# Side-chain choices in a minibinder against a Nocardia DUF4440 protein

The target, a DUF4440 domain-containing protein from Nocardia: MPALAHLADVVAALHFDLAEWMSSNAPPKVFDRFANALDDKFSAVTTVGQVIDRDTLLAGVWSAKNSQPGLRIEVSDLEELAHSGKLVTVRFVAENCLAEVRTRRLVTAILLVADHGYLWRSVHETAVAKTE

The starting design, an 86-residue minibinder: GFFFFFFFLPFILIFSFIKIFKKIEKNMNSDDKKEFKEFEKEFEKFLKENPGDEEKFAKAFEQLLKIQKKLKGKKFFKKYMKKMRQ

A model of the two together, with the target as the first chain:
């Protein structure tokens, strides 16, 4: 069952890099690790029900450098839903934390098995619990 | 007052793209400039009057992505994005 612990580390690492980039004056290598984890055909369905492709997401994230000082993203409750060939489907909880405000989302993601880890192929995010 | 939801990725992205569009506005044709200016006016109104209205935010985000889709294929946009990444 080391594969599940490794998947949890992979998912956490992506969100840690995203949060580090947005919360600090991080060096470009942090952005590059985030960007290089995304497959060329990556897309995401955001919590507002819109599809964002890889180049749109990366343009926006690059521009968001250090825009959210103190932001942390916590990942929990990872489940492997399916594994077929090079495709791995997972579900997890991601929670953005800034000051005393927490916003949670459920995420289903498709990862591709690659030579040196995983590439993110798609993400679908649904907001959880009402913000107040 | 107003509430900032800077920790929602769509909210972060909409401000990111407004910033990008402002920097390349001089390269847009008149129709695209008009569309972006109308978007800015509508979004400013949203922030002042209805910042918690999820449906209105989703429509604003949709409009932003329509503008981005039109611009992302243009040479000046690709050049600007490449320059940003140097």
């Amino acid at each position: 069952m080391p594969a599940l612990a490794h998947l949890a580390d992979v998912v956490a690492a992506l969100h840690f890099d995203l949060a580090e980039w947005m919360s600090s004056n991080a060096p470009p290598k942090v952005f590059d690790r985030f960007a290089n984890a995304l497959d060329d055909k990556f897309s995401a369905v955001t919590t507002v029900g819109q599809v964002i492709d890889r180049d749109t997401l990366l343009a926006g994230v690059w521009s968001a450098k250090n825009s959210q000082p103190g932001l942390r993203i916590e990942v929990s409750d990872l489940e492997e839903l399916a594994h077929s060939g090079k495709l791995v489907t997972v579900r997890f909880v991601a929670e953005n934390c800034l000051a005393e405000v927490r916003t949670r989302r459920l995420v289903t993601a498709i990862l591709l098995v690659a030579d040196h880890g995983y590439l993110w192929r798609s993400v679908h995010e649904t907001a959880v619990a009402k913000t107040e | 007052g107003f509430f900032f939801f800077f920790f929602f990725l769509p909210f972060i992205l909409i401000f990111s793209f407004i910033k990008i569009f402002k920097k390349i506005e001089k390269n847009m044709n008149s129709d695209d400039k008009k569309e972006f200016k109308e978007f800015e006016k509508e979004f400013e109104k949203f922030l002042k009057e209805n910042p918690g209205d999820e449906e209105k935010f989703a429509k604003a985000f949709e409009q932003l992505l329509k503008i981005q889709k039109k611009l992302k294929g243009k040479k000046f946009f690709k050049k600007y994005m490449k320059k940003m990444r140097q």

The site centred on a target helix running from R54 to A64, together with a neighbouring stretch of strand and loop from T46 to D53. Binder helix 1 lay against target G60 and S63, helix 3 covered target V48, Q50 and I52, and helix 4 reached target F31 and W62. The binder's phenylalanine-rich N-terminal loop extended toward target N96, V101 and T103.

All structures were computed, and calculation rather than experiment decided whether a mutation strengthened binding, weakened it or left it alone. Each mutant was made from the running best, initially the starting design, and its mutations were carried forward only if it improved on that design.

## Helix 1 and the adjoining loop

The mutant I12V/S16G/R85Y was predicted to impair binding. In helix 1, V12 still touched target M22 but no longer reached target Q68, and G16 lost the serine's hydrogen bond to the backbone of target G60. In helix 4, Y85 gave up target F31 and a salt bridge to target D32, hydrogen bonding to the backbone of target A59 instead. The whole binder also shifted, so no single mutation could be blamed.

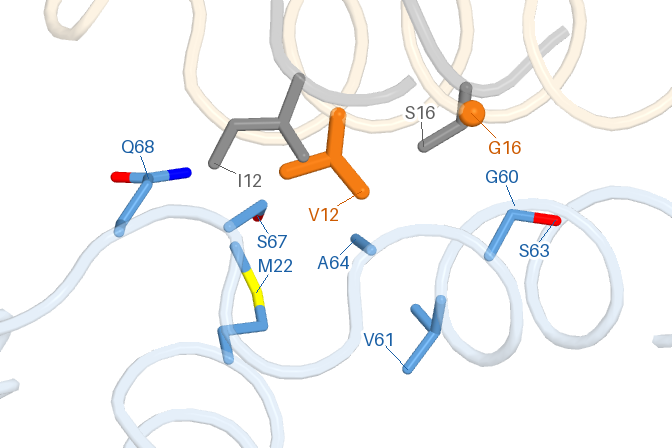
Binder mutations I12V and S16G near target M22, G60, S63 and Q68, with old side chains in gray, new ones in orange and target residues in blue. These views use one predicted model apiece and draw its polar contacts as dashes; the text follows the consensus of the predictions, so the two can differ.

F5T left the modelled interface about as good as before. The loop phenylalanine had made no lasting contact, whereas threonine rested against target T103. The added contact brought no clear benefit, and the mutation was not kept.

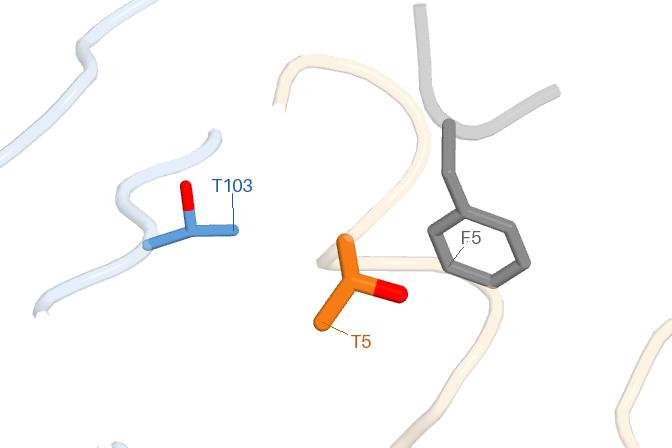
F5T beside target T103, with the old binder laid onto the new pose.

With P10V, the modelled interface deteriorated. Valine touched target T46 and V48 just as proline had, but binder F7 moved toward target T47 and V48, losing its backbone hydrogen bond to target N96. Proline restricts the backbone, so this helix 1 residue may have helped to position the preceding loop.

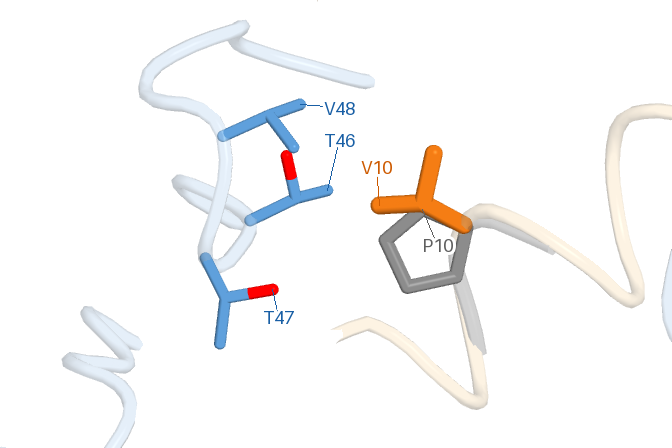
P10V against target T46, T47 and V48.

S16T was predicted to impair binding. Threonine kept a hydroxyl group, yet it lay against target S63 and lost the hydrogen bond to target G60. Binder K19 also lost its bond to the backbone of target S63. Glycine lets a partner helix approach closely, and the space over target G60 probably suited serine better than a branched side chain.

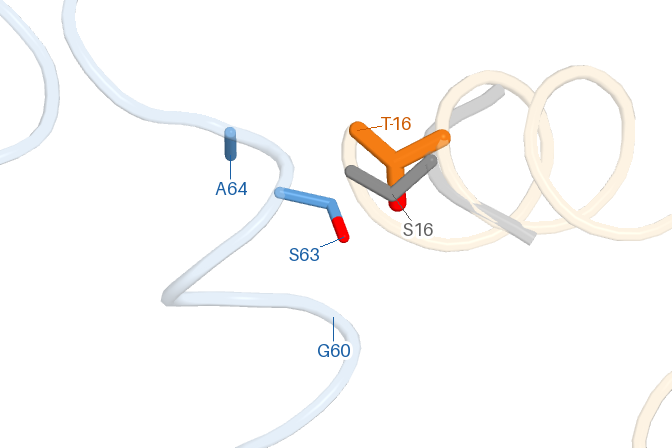
S16T near target G60, S63 and A64.

K19R caused the modelled interface to deteriorate sharply. The helix 1 lysine had donated a hydrogen bond to the backbone of target S63, near the end of the target helix. With arginine, the binder could not be placed reliably. Since the charge was unchanged, the shape of the charged group may have mattered, although there were no dependable new contacts to confirm this.

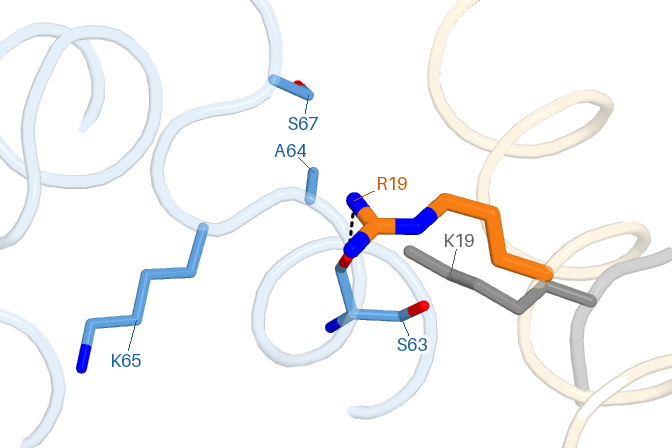
K19R near target S63, A64, K65 and S67.

## Helix 3 and the N-terminal loop

F7Y/F61Q/M81W was predicted to impair binding severely. Y7 left the target patch around N96, L98, V101 and T103 for target A127. In helix 3, Q61 retained target V48 and Q50 but lost I52, while W81 in helix 4 added target L58. Putting a polar amide in place of an aromatic ring over valine and isoleucine was plausibly costly, but that change was not tested alone.

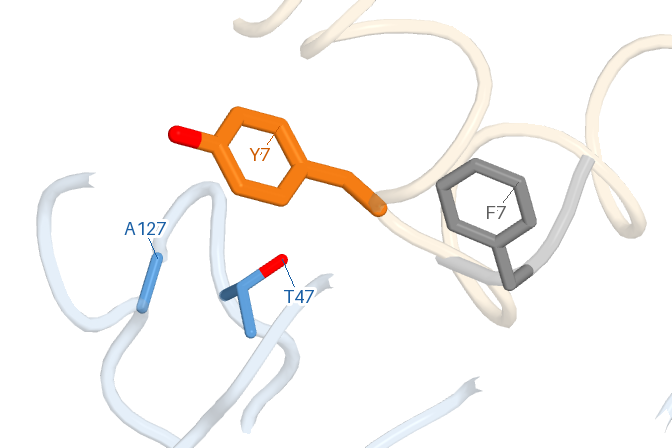
F7Y with target T47 and A127, the old binder superimposed on the new pose.

E62G made little difference to predicted binding. The helix 3 glutamate had leaned on target Q50, which glycine scarcely reached. Removing the whole side chain at little cost suggested that this contact contributed little.

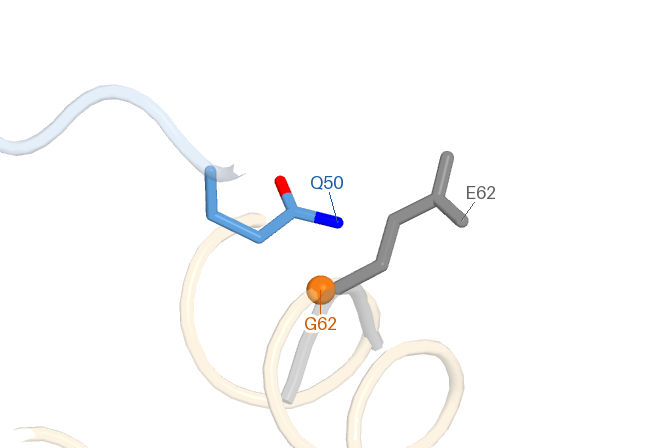
E62G beside target Q50.

After F7S/P10V/Q68I, the modelled interface neither improved nor deteriorated appreciably. S7 only grazed target T47 and V48, V10 kept proline's contacts, and I68 in binder helix 3 lost the hydrogen bond to target T56. Meanwhile binder F6 gained a backbone hydrogen bond to target T47 and contact with target A127 and V128. Because P10V alone had been unfavorable, the rearranged loop may have compensated for it.

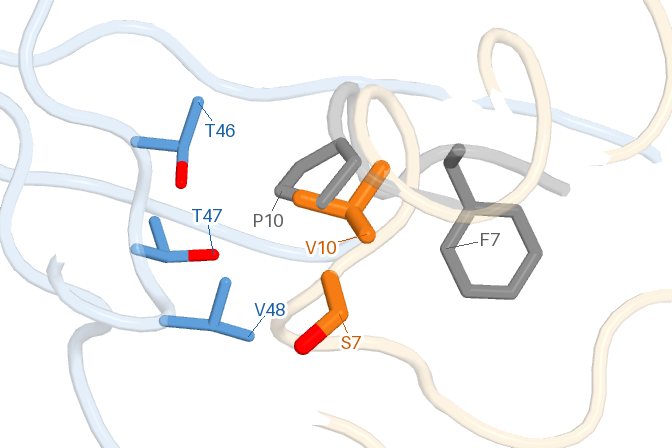
F7S and P10V near target T46, T47 and V48, with the old binder laid onto the new pose.

F7I/S16N/I20L was expected to impair binding. I7 preserved the backbone bond to target N96 and spread onto target L71, C97 and R102. However, N16 exchanged the bond to target G60 for contact with S63 and A64, L20 almost lost target S63, and binder M84 lost its backbone bond to target W62. The losses along the target helix may have outweighed the broader loop contact.

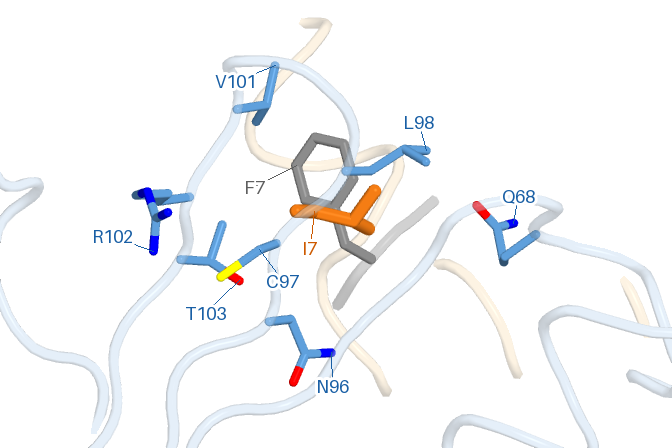
F7I among target N96, C97, L98, V101, R102 and T103.

In F6W/F57R/M81Q, the modelled interface deteriorated greatly. W6 lost the backbone hydrogen bond to target Q68 and found no stable partner. R57 and Q81 only brushed target V48 and A59, respectively, where phenylalanine and methionine had packed. Such small nonpolar side chains offer little to charged or polar groups, a possible explanation that this combined mutant could not isolate.

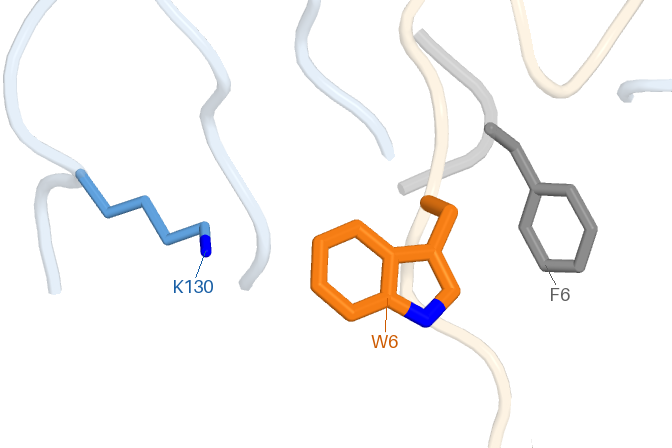
F6W with target K130, the old binder superimposed on the new pose.

E62S left predicted binding essentially unchanged. Serine made only glancing contact with target Q50, and binder S16 gained a backbone hydrogen bond to target S63. Together with E62G, this indicated that neither the length nor the charge of the glutamate was needed.

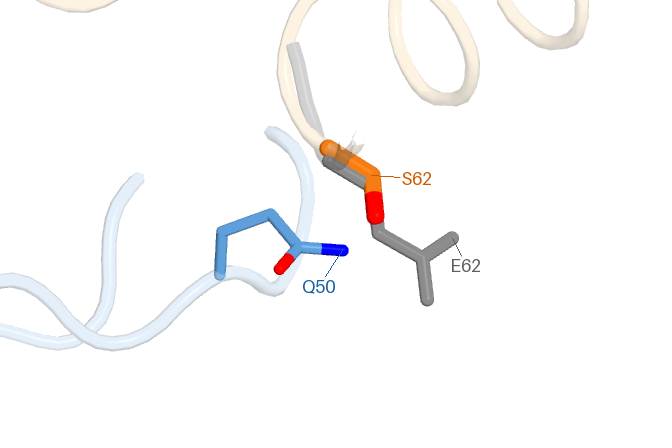
E62S beside target Q50.

For F7R/F61G/E62P, the prediction was severely impaired binding. No trustworthy arrangement of the complex emerged. The mutations removed the rings that had met the target's N96 patch and its V48, Q50 and I52 surface. They also put glycine and proline side by side in helix 3, where both tend to disrupt helical structure, so the binder's own fold may have suffered.

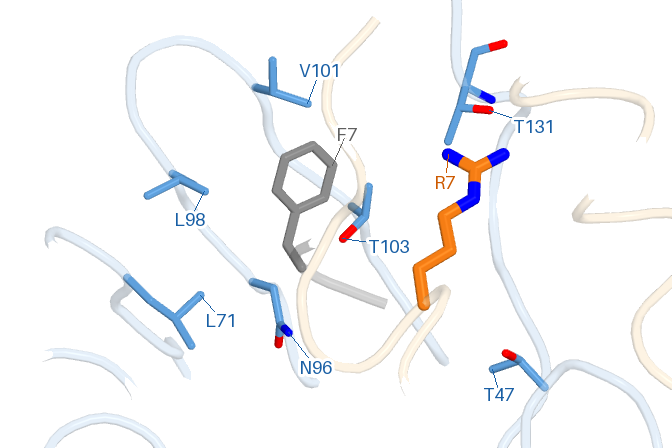
F7R near target N96, L98, V101 and T103, with the mutant laid onto the earlier design's pose.

## The binding face of helix 1

L13Q/F17K/F57Y was predicted to impair binding greatly, and the binder's position became uncertain. L13 and F17 had covered target G60, with F17 also spanning target T56 and A59, while F57 had met target V48. This shallow face of the target helix probably favored large nonpolar side chains over glutamine and lysine, though a contribution from F57Y could not be excluded.

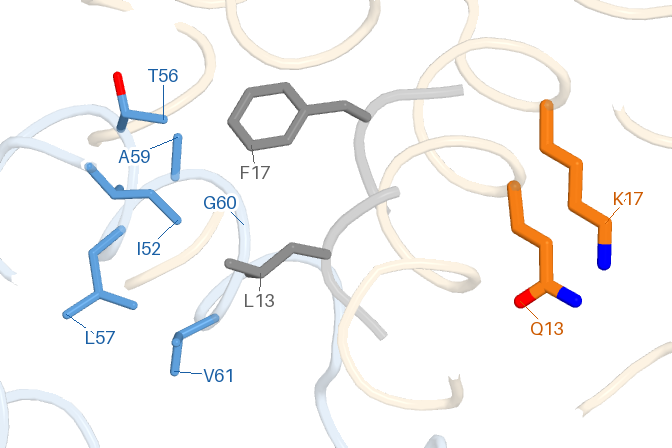
L13Q and F17K near target T56, L57, A59 and G60, with the mutant laid onto the earlier design's pose.

With I20F, the modelled interface deteriorated markedly. Isoleucine had rested on target S63, but the larger ring hardly touched it. The hydrogen bonds from binder K19 to target S63 and from binder M84 to target W62 disappeared, despite new packing by binder L13 and S16. Extra bulk at position 20 seemed to disturb how the binder sat on the end of the target helix.

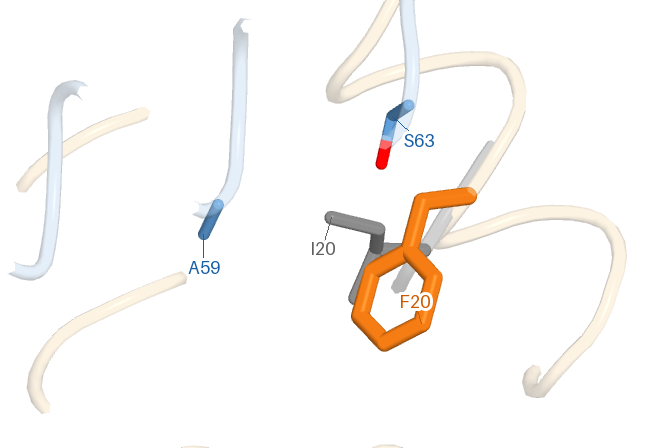
I20F near target A59 and S63.

I12R/F17Q/R85M impaired predicted binding. R12 left target M22 and Q68 to touch A64 and hydrogen bond with S67. Q17 retained only target T56, and M85 traded target F31 and the D32 salt bridge for L58 and A59. Binder S16 also lost its hold on target G60. Uncovering that glycine was a plausible cost, although the effects of the mutations could not be separated.

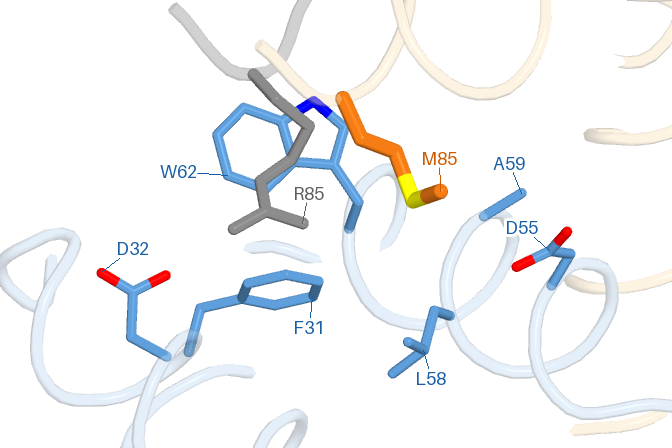
R85M among target F31, D32, L58, A59 and W62.

L9Q led to a large deterioration of the modelled interface. Leucine had only skimmed target L57, whereas glutamine lay against target R105, and binder F7 lost its backbone bond to target N96. These contact changes did not readily explain the size of the effect. A nonpolar residue here may have helped to seat the start of helix 1.

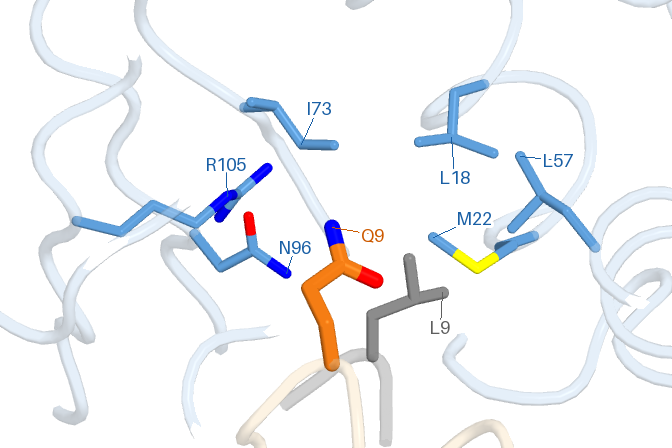
L9Q with target M22, L57, N96 and R105.

## The N-terminal loop and the helices beyond it

F6K was predicted to improve binding, and this mutant became the running best. K6 lost the backbone bond to target Q68 and settled against target A127. Binder F5 gained packing and a backbone hydrogen bond at target T103, while binder F7 gained target V48 and gave up L98, V101 and the bond to N96. No salt bridge to the lysine appeared, so the benefit probably came from repositioning the loop. The bond to target N96 was evidently dispensable in this arrangement.

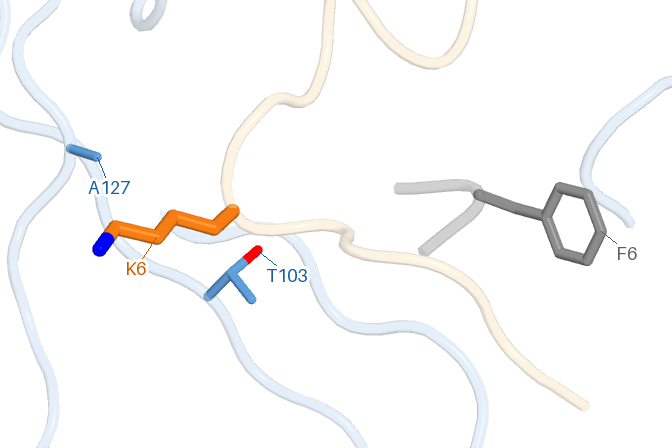
F6K near target T103 and A127, with the old binder laid onto the new pose.

When S16G was added to the running best, the modelled interface deteriorated. Glycine lost the hydrogen bond to target G60 and made only faint contact with G60 and S63, and binder K72 lost a salt bridge to target D55. Threonine and asparagine had also failed to make the G60 bond, suggesting that serine's particular reach mattered more than smallness or polarity alone. S16 was retained.

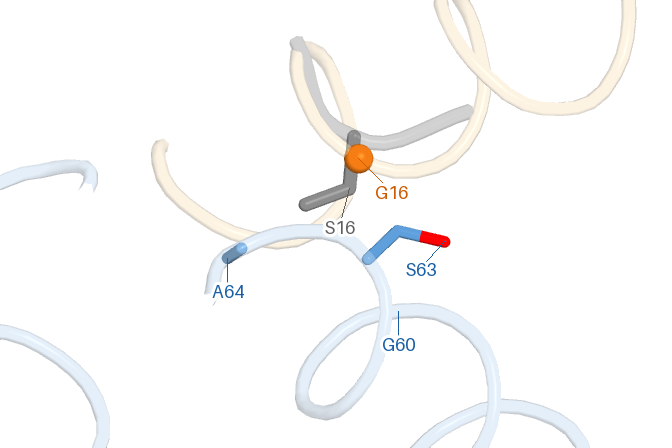
S16G near target G60, S63 and A64.

With F3I/I12V/Q68I, the modelled interface improved, and these mutations joined F6K in the running best. Binder position 3 had no persistent contact before or after. V12 kept target M22 but released target Q68, which binder F8 now touched. Similarly, binder I68 lost the hydrogen bond to target T56, and binder K72 formed one instead. Binder I20 gained target A59, while the binder's F8 and E62 lost target N96 and Q50, respectively, and binder R85 lost its salt bridge to target D32. Neighbours thus appeared to take over some vacated contacts, but no individual mutation could be credited.

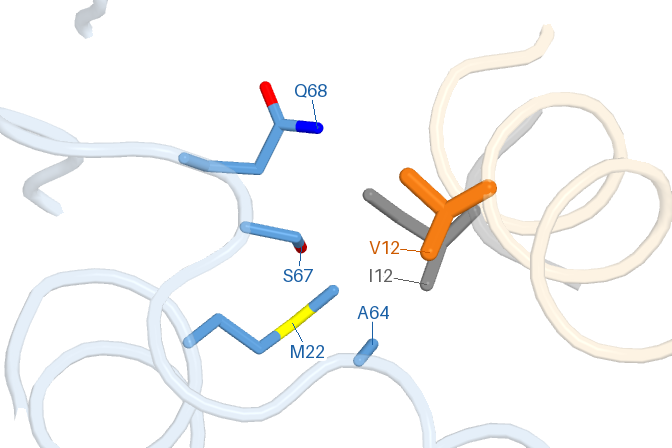
I12V near target M22, A64, S67 and Q68.

## The whole interface

The best design overall carried F3I/F6K/I12V/Q68I. Its interface was modelled with confidence, and it was predicted to bind better than the starting design.

Its sequence: GFIFFKFFLPFVLIFSFIKIFKKIEKNMNSDDKKEFKEFEKEFEKFLKENPGDEEKFAKAFEQLLKIIKKLKGKKFFKKYMKKMRQ

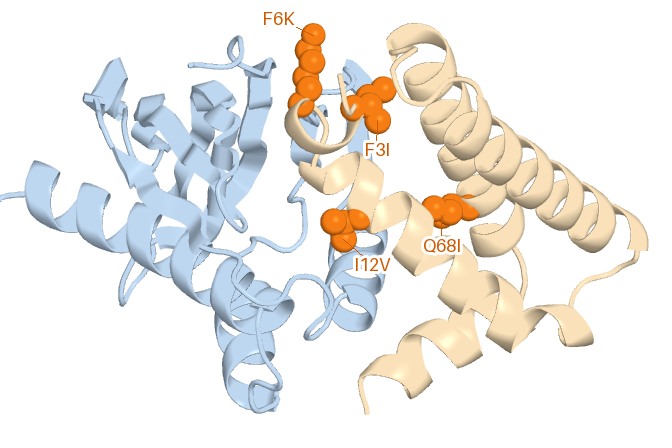
The final complex, with the target in pale blue, the binder in pale orange and side chains that differ from the start as orange spheres.

The predictions favored a binder that fitted closely over the target helix. On binder helix 1, this meant serine at 16 to bond with the backbone of target G60, lysine at 19 to bond with that of target S63, and isoleucine at 20 against target A59 and S63. Leucine at binder position 9 was strongly preferred to glutamine, and proline at 10 was safer than valine. Combined mutants gave less direct support for nonpolar side chains at binder 13 and 17 over target G60, at binder 57 and 61 over the target's V48 to I52 stretch, and at binder 81 against target A59.

The binder's loop and periphery allowed more freedom. The favored loop had lysine at 6 beside target A127, with backbone hydrogen bonds to target T47 and T103. Binder position 62 tolerated small residues, and valine at 12 and isoleucine at 68 were acceptable in combination. The predictions argued against polar replacements in the nonpolar contact patches, an aromatic ring at 20 and adjacent helix-breaking residues in helix 3. They also disfavored S16T and K19R, seemingly conservative mutations at positions where the binder hydrogen bonded to the target's backbone.